Sequence changes in an antibody Fv modelled against single-strand DNA-binding protein

The starting design was an antibody Fv set against the loops and strands on one face of single-strand DNA-binding protein (RPA1). All structures and outcomes here came from computer predictions, and none was measured.

Target sequence: MTTIDEAKNMRSGINVEGTVERKSEVRNVNTKAGSTVDVADAMLVDNGMEIKITLWAEDANNIQNGDKIKIENGYTNEFKGEVQLGKGKFGKLEKI

Starting design: VH: QLQLQESGPGLVKPSETLTLTCTVSGGSVDSENTFWVWIRQPPGKGLEWIGHIFLGEIPNYNPSLKSRVTVSVDTSKNQFSLKLNSVAATDTALYYCAREIYNKDRSGIDIWGQGTLVTVSS VL: QSALTQPASVSGSPGQSITISCTGTSSDIGKSNLVSWYQQHPGKAPELMIYKVSKRPSGVSDRFSGSKSGNTASLTISGLQAEDEADYYCSSLGSGNRIVFGGGTKLTVL

Numbering runs sequentially along each chain. Antibody residues are marked heavy or light, and unmarked residues belong to the target.

Heavy F35, heavy Y102 and light L93 gathered around target R11, to which heavy H52 made a hydrogen bond. In CDR-H2, heavy F54, heavy L55 and heavy E57 covered a patch formed by Y75, K89 and F90. CDR-H1 added polar contacts with S12, G13, N73 and K89, while CDR-L3 met N77 and E78. Each change was made to the best design so far, called the template, and judged against it.

1. Light N97R replaced a CDR-L3 asparagine that lay against N77 and E78 and hydrogen-bonded to both. The change was predicted to boost binding, and this design became the template. The arginine bonded to T76 and the backbone of K8 and M10, formed a salt bridge with E78, and touched R11 and N77. Its length and positive charge probably let it engage backbone oxygens beyond the reach of asparagine.

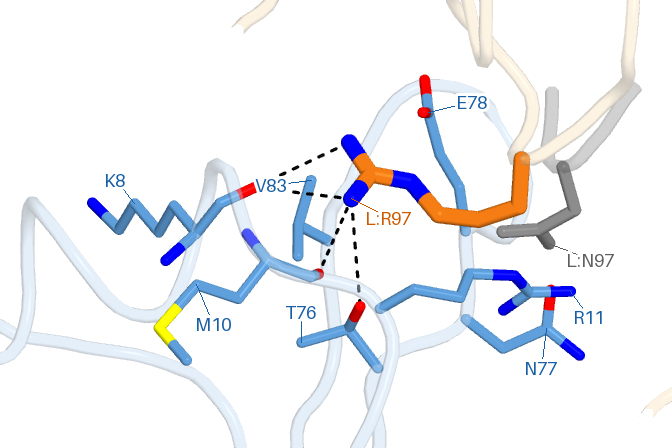
Light N97R is shown near K8, M10, R11 and T76 to E78, with the old side chain gray, the new one orange and target residues blue. Dashes in these pictures mark polar contacts in a single prediction; the text goes by what most predictions agree on, which may be fewer bonds.

2. Heavy I58P put proline in place of a CDR-H2 isoleucine that rested on F79. The predicted effect was neutral, so the template stayed. Proline gave up that contact and only grazed N77, which suggested that the packing against F79 had contributed little.

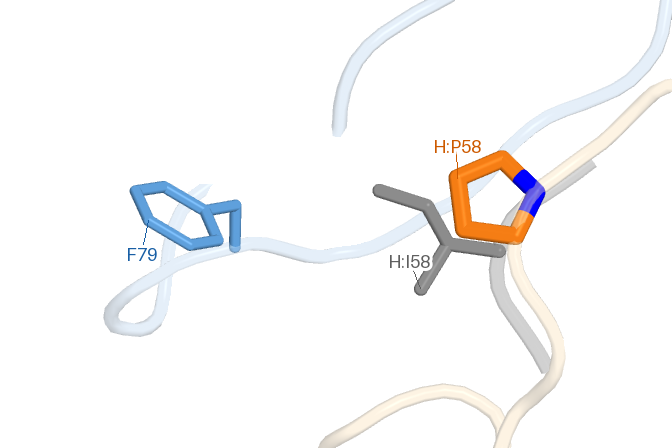
Heavy I58P is shown beside target F79.

3. Heavy N33D placed a negative charge in CDR-H1, where asparagine had hydrogen-bonded to S12 and the backbone of G13. The modelled interface improved, and the change was carried forward. The aspartate had no lasting contact with the target, but its neighbours shifted: heavy F35 met Y75, heavy F54 met S12, and heavy E57 traded its hydrogen bond to Y75 for one to the K89 backbone. Heavy H52 and heavy N60 lost their bonds to R11. The benefit may therefore have been indirect, coming from better seating of the aromatic rings.

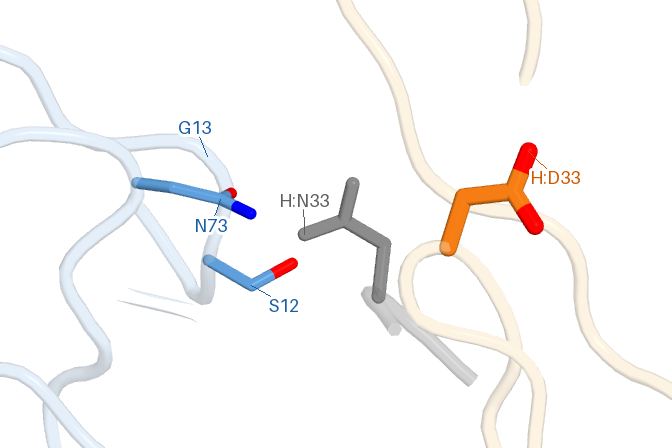
Heavy N33D is shown with target S12, G13 and N73.

4. Heavy Y102H exchanged a CDR-H3 tyrosine that lay along M10, R11 and S12 and bonded to the R11 backbone. The modelled interaction got weaker, and tyrosine was retained. Histidine touched R11 and made backbone hydrogen bonds with R11 and S12, but missed M10. R11 also lost its salt bridge with heavy E100 and its contact with light L34, though it regained bonds to heavy H52 and heavy N60. The smaller ring apparently supported this target loop less well.

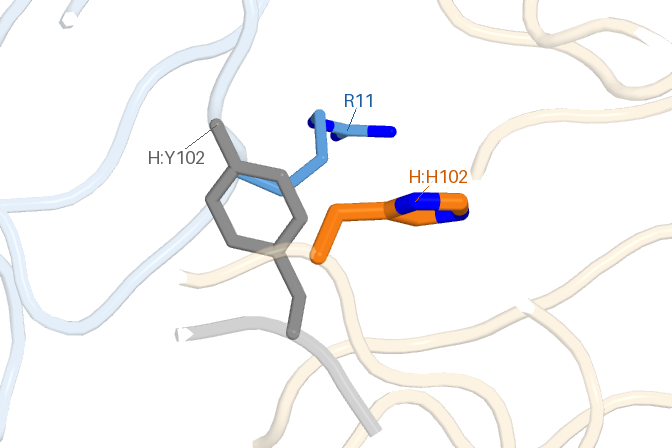
Heavy Y102H is shown near target R11, with the earlier binder laid onto the new pose.

5. Heavy E100D shortened the CDR-H3 acid that formed a salt bridge with R11. This was predicted to be beneficial and joined the template. Aspartate kept the same salt bridge, so the contacts alone did not explain the gain. Possibly the shorter, less flexible side chain held its charge in a better position.

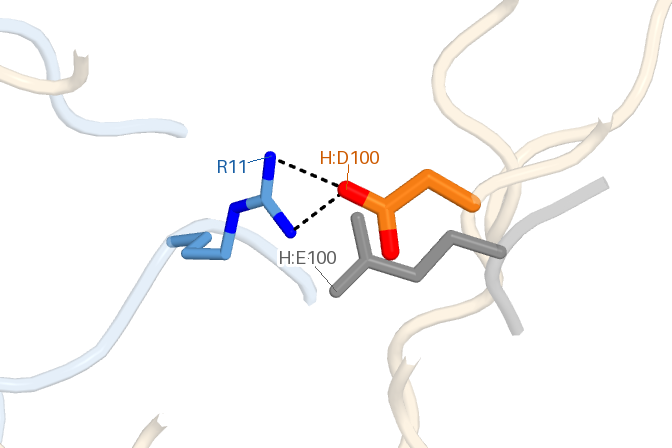
Heavy E100D is shown beside target R11.

6. Heavy F35E substituted an acid for the CDR-H1 ring that sat against R11 and Y75. It was predicted to diminish binding greatly and was set aside. Glutamate still touched R11, adding a salt bridge to it and a hydrogen bond to Y75, while heavy E57 lost its bond to K89. Burying a charge means stripping away its water, and the new polar contacts probably could not repay both that cost and the loss of the ring.

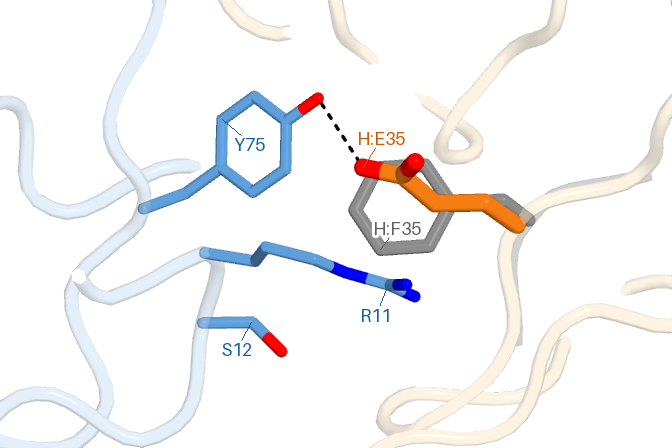
Heavy F35E is shown with target R11, S12 and Y75.

7. Heavy H52D altered a CDR-H2 histidine that by now only brushed R11. The modelled interface deteriorated sharply, leaving the template unchanged. Aspartate formed a salt bridge with R11, but heavy L55 came off F90 and heavy N60 lost a hydrogen bond to N77. With heavy D100 already paired to R11, a second acid may have crowded the site with negative charge and disturbed CDR-H2.

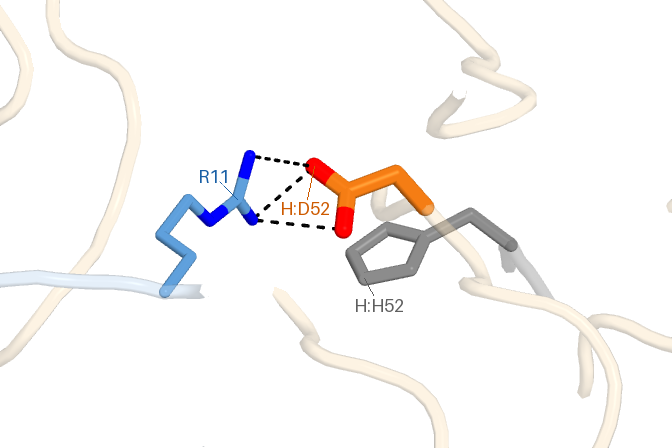
Heavy H52D is shown next to target R11.

8. Heavy Y102H was made on the template that now carried heavy D100, where the tyrosine still spanned M10, R11 and S12. The change was expected to hurt badly and was not kept. Histidine retained contact with R11 and used its backbone to bond to S12, but lost M10 and the bond to the R11 backbone. New hydrogen bonds from heavy D33 and heavy H52 did not appear to make up for tyrosine's broader coverage.

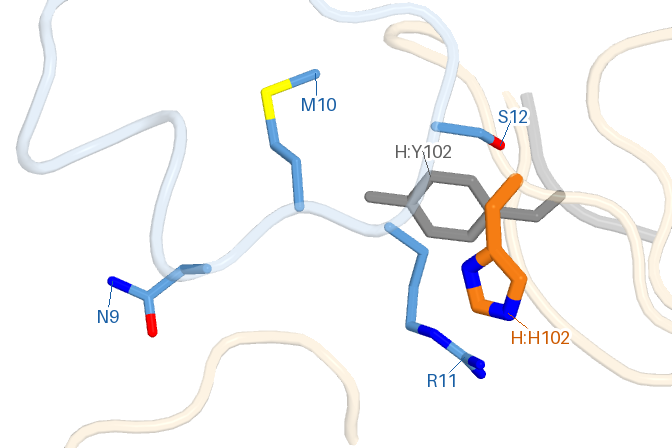
Heavy Y102H is shown with target N9, M10, R11 and S12.

9. Heavy F35N swapped the ring touching R11 and Y75 for a small, neutral amide. It was predicted to be strongly deleterious, and phenylalanine stayed. The antibody could not be placed reliably on the target, so no new contacts could be read. Because asparagine is uncharged, the result pointed to loss of the ring as a problem in itself.

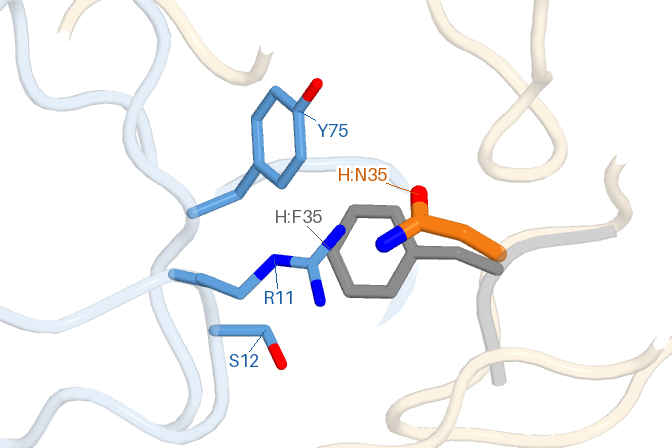
Heavy N35, from the change F35N, is laid onto the earlier design's pose near target R11, S12 and Y75.

10. Heavy E57F brought an aromatic ring to the CDR-H2 position where glutamate leaned on Y75 and bonded to the K89 backbone. The modelled interaction became much weaker, and the design was dropped. Phenylalanine touched Y75, N77 and G86, but the hydrogen bond disappeared and heavy L55 parted from F90. The bulky ring may have shifted the loop away from its earlier fit.

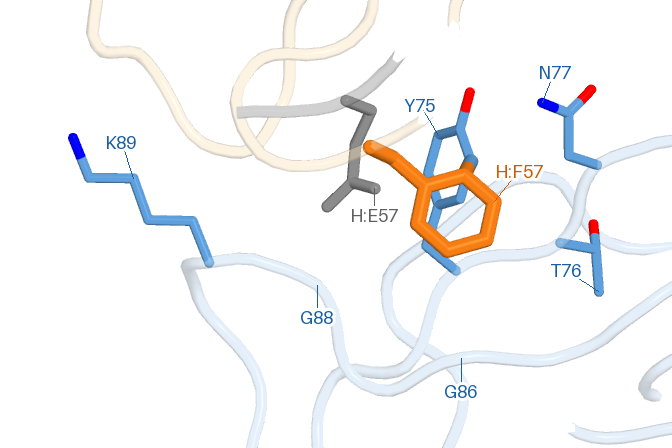
Heavy E57F is shown among target Y75, N77, G86 and K89.

11. Heavy E57Y gave the same position, beside Y75 and K89, a ring bearing a hydroxyl group. It was predicted to diminish binding substantially, so glutamate remained. Tyrosine lay against Y75 and G88 and preserved the bond to the K89 backbone, yet heavy L55 again lost F90. Added bulk or the missing negative charge thus explained the two aromatic designs better than that single hydrogen bond did.

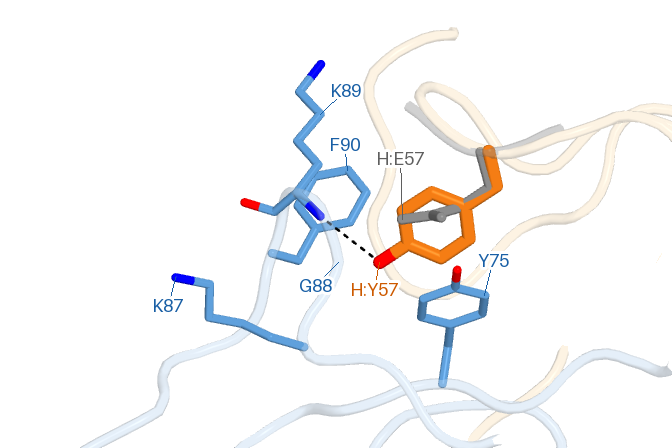
Heavy E57Y is shown with target Y75, G88, K89 and F90.

12. Heavy Y102W enlarged the aromatic side chain covering M10, R11 and S12. The modelled interface deteriorated severely, and the template was retained. No dependable binding arrangement emerged, leaving the cause uncertain. Taken with the histidine designs, this suggested a site suited to tyrosine's particular size and shape.

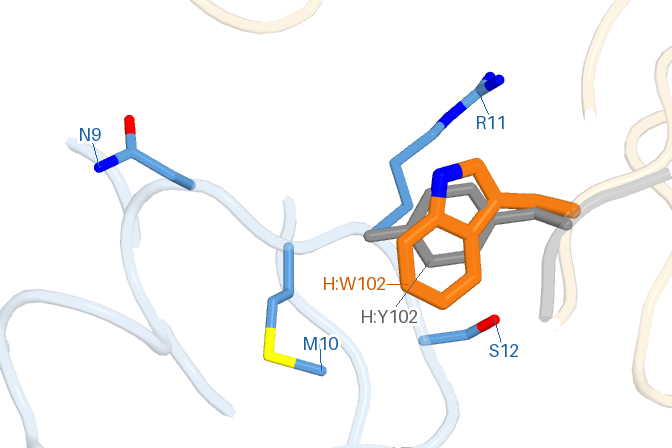
Heavy Y102W is shown beside target N9 to S12.

13. Light G96N added a side chain to a CDR-L3 glycine that had only glancing contact with E78. This was expected to hurt and was not carried forward. Asparagine made little more of E78, although light R97 now packed there. Farther away, heavy F35 lost Y75 and heavy L55 lost K89. Glycine may have allowed a loop shape that kept both chains well seated.

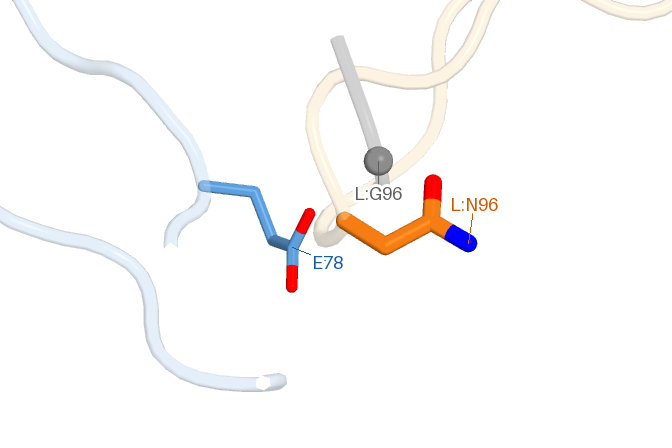
Light G96N is shown near target E78.

14. Light R97Q put a neutral amide in place of the arginine that touched N77 and bonded to T76 and the backbone of K8 and M10. The modelled interaction got far weaker, so arginine stayed. Glutamine kept only the contact with N77. Like the original asparagine, it probably lacked the reach and charge to engage those backbone oxygens.

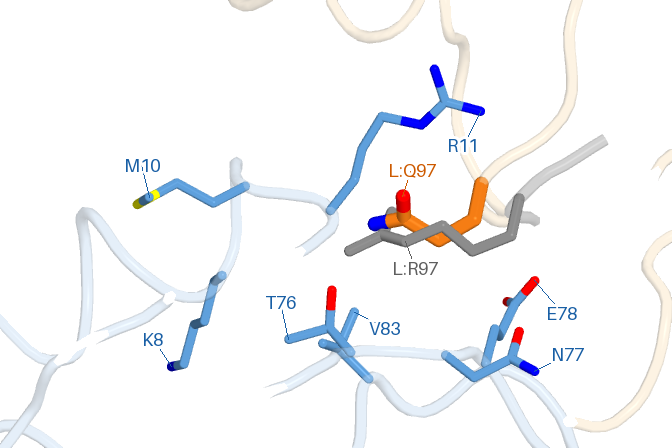
Light R97Q is shown with target K8, M10, T76, N77 and E78.

15. Heavy F35L replaced the ring against R11 and Y75 with a branched hydrophobic side chain. The change was predicted to be highly deleterious and was discarded. The complex was too uncertain for its contacts to be interpreted. Hydrophobic character alone seemed insufficient here, perhaps because a flat aromatic face fits against arginine and tyrosine in a way leucine cannot.

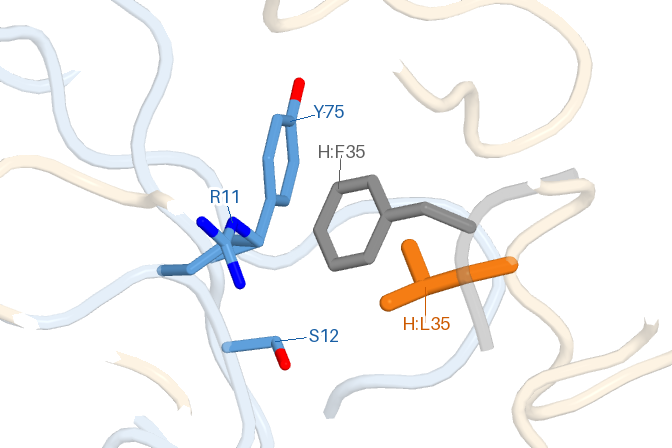
Heavy F35L is shown near target R11, S12 and Y75.

16. Light R97K offered a different positive side chain where arginine contacted K8, M10, T76 and N77. It was predicted to be neutral, and the template kept arginine. Lysine lost the bond to T76 but held both bonds to the K8 and M10 backbone while lying against N77, E78 and V83. Light R98 also gained a salt bridge with E78. A long, positive side chain reaching that backbone appeared to be what mattered.

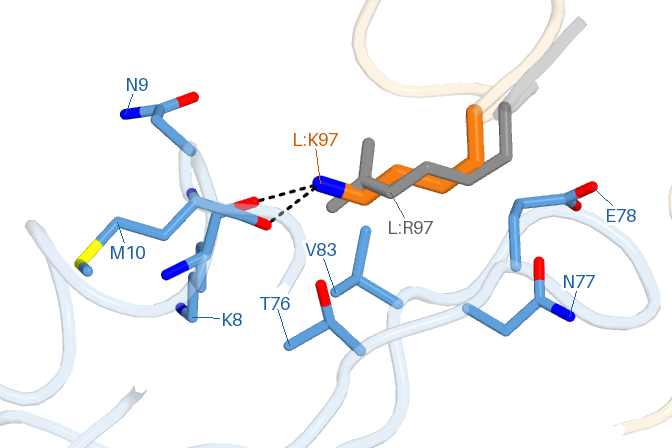
Light R97K is shown with target K8, M10, T76, N77, E78 and V83.

The best design overall was design 5, which combined light N97R, heavy N33D and heavy E100D. Its interface was modelled with confidence, and its predicted interaction was far stronger than that of the starting design.

Final design: VH: QLQLQESGPGLVKPSETLTLTCTVSGGSVDSEDTFWVWIRQPPGKGLEWIGHIFLGEIPNYNPSLKSRVTVSVDTSKNQFSLKLNSVAATDTALYYCARDIYNKDRSGIDIWGQGTLVTVSS VL: QSALTQPASVSGSPGQSITISCTGTSSDIGKSNLVSWYQQHPGKAPELMIYKVSKRPSGVSDRFSGSKSGNTASLTISGLQAEDEADYYCSSLGSGRRIVFGGGTKLTVL

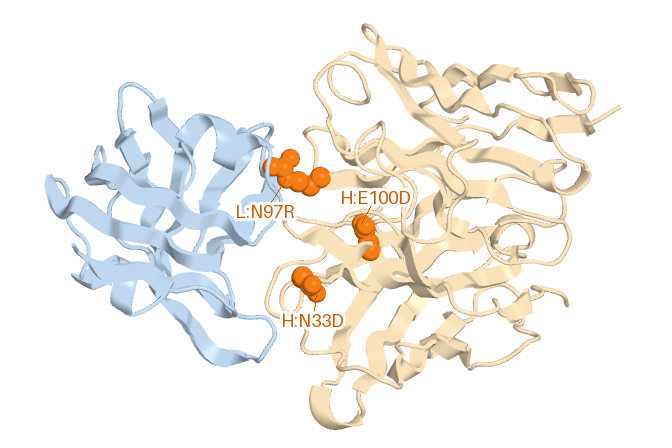
The whole final complex is shown with the target pale blue, the antibody pale orange and the side chains that differ from the start as orange spheres.

Against this target, the predictions favored a binder that surrounded R11, with phenylalanine at heavy 35, tyrosine at heavy 102 and a short acid at heavy 100, alongside light L34 and light L93. They also favored arginine or lysine at light 97 to reach the backbone of K8 and M10. On the patch formed by Y75, K89 and F90, the preferred arrangement was hydrophobic packing from heavy F54 and heavy L55, with glutamate at heavy 57. Aspartate was preferred to asparagine at heavy 33, apparently through an indirect effect, and heavy 58 tolerated proline.

The changes to avoid were removing the ring at heavy 35, using histidine or tryptophan at heavy 102, adding acids beside R11 at heavy 35 or heavy 52, placing an aromatic ring at heavy 57, and putting a neutral amide at light 96 or light 97. In these models, a new salt bridge or hydrogen bond was no guarantee of improvement, especially when existing packing was lost along the way.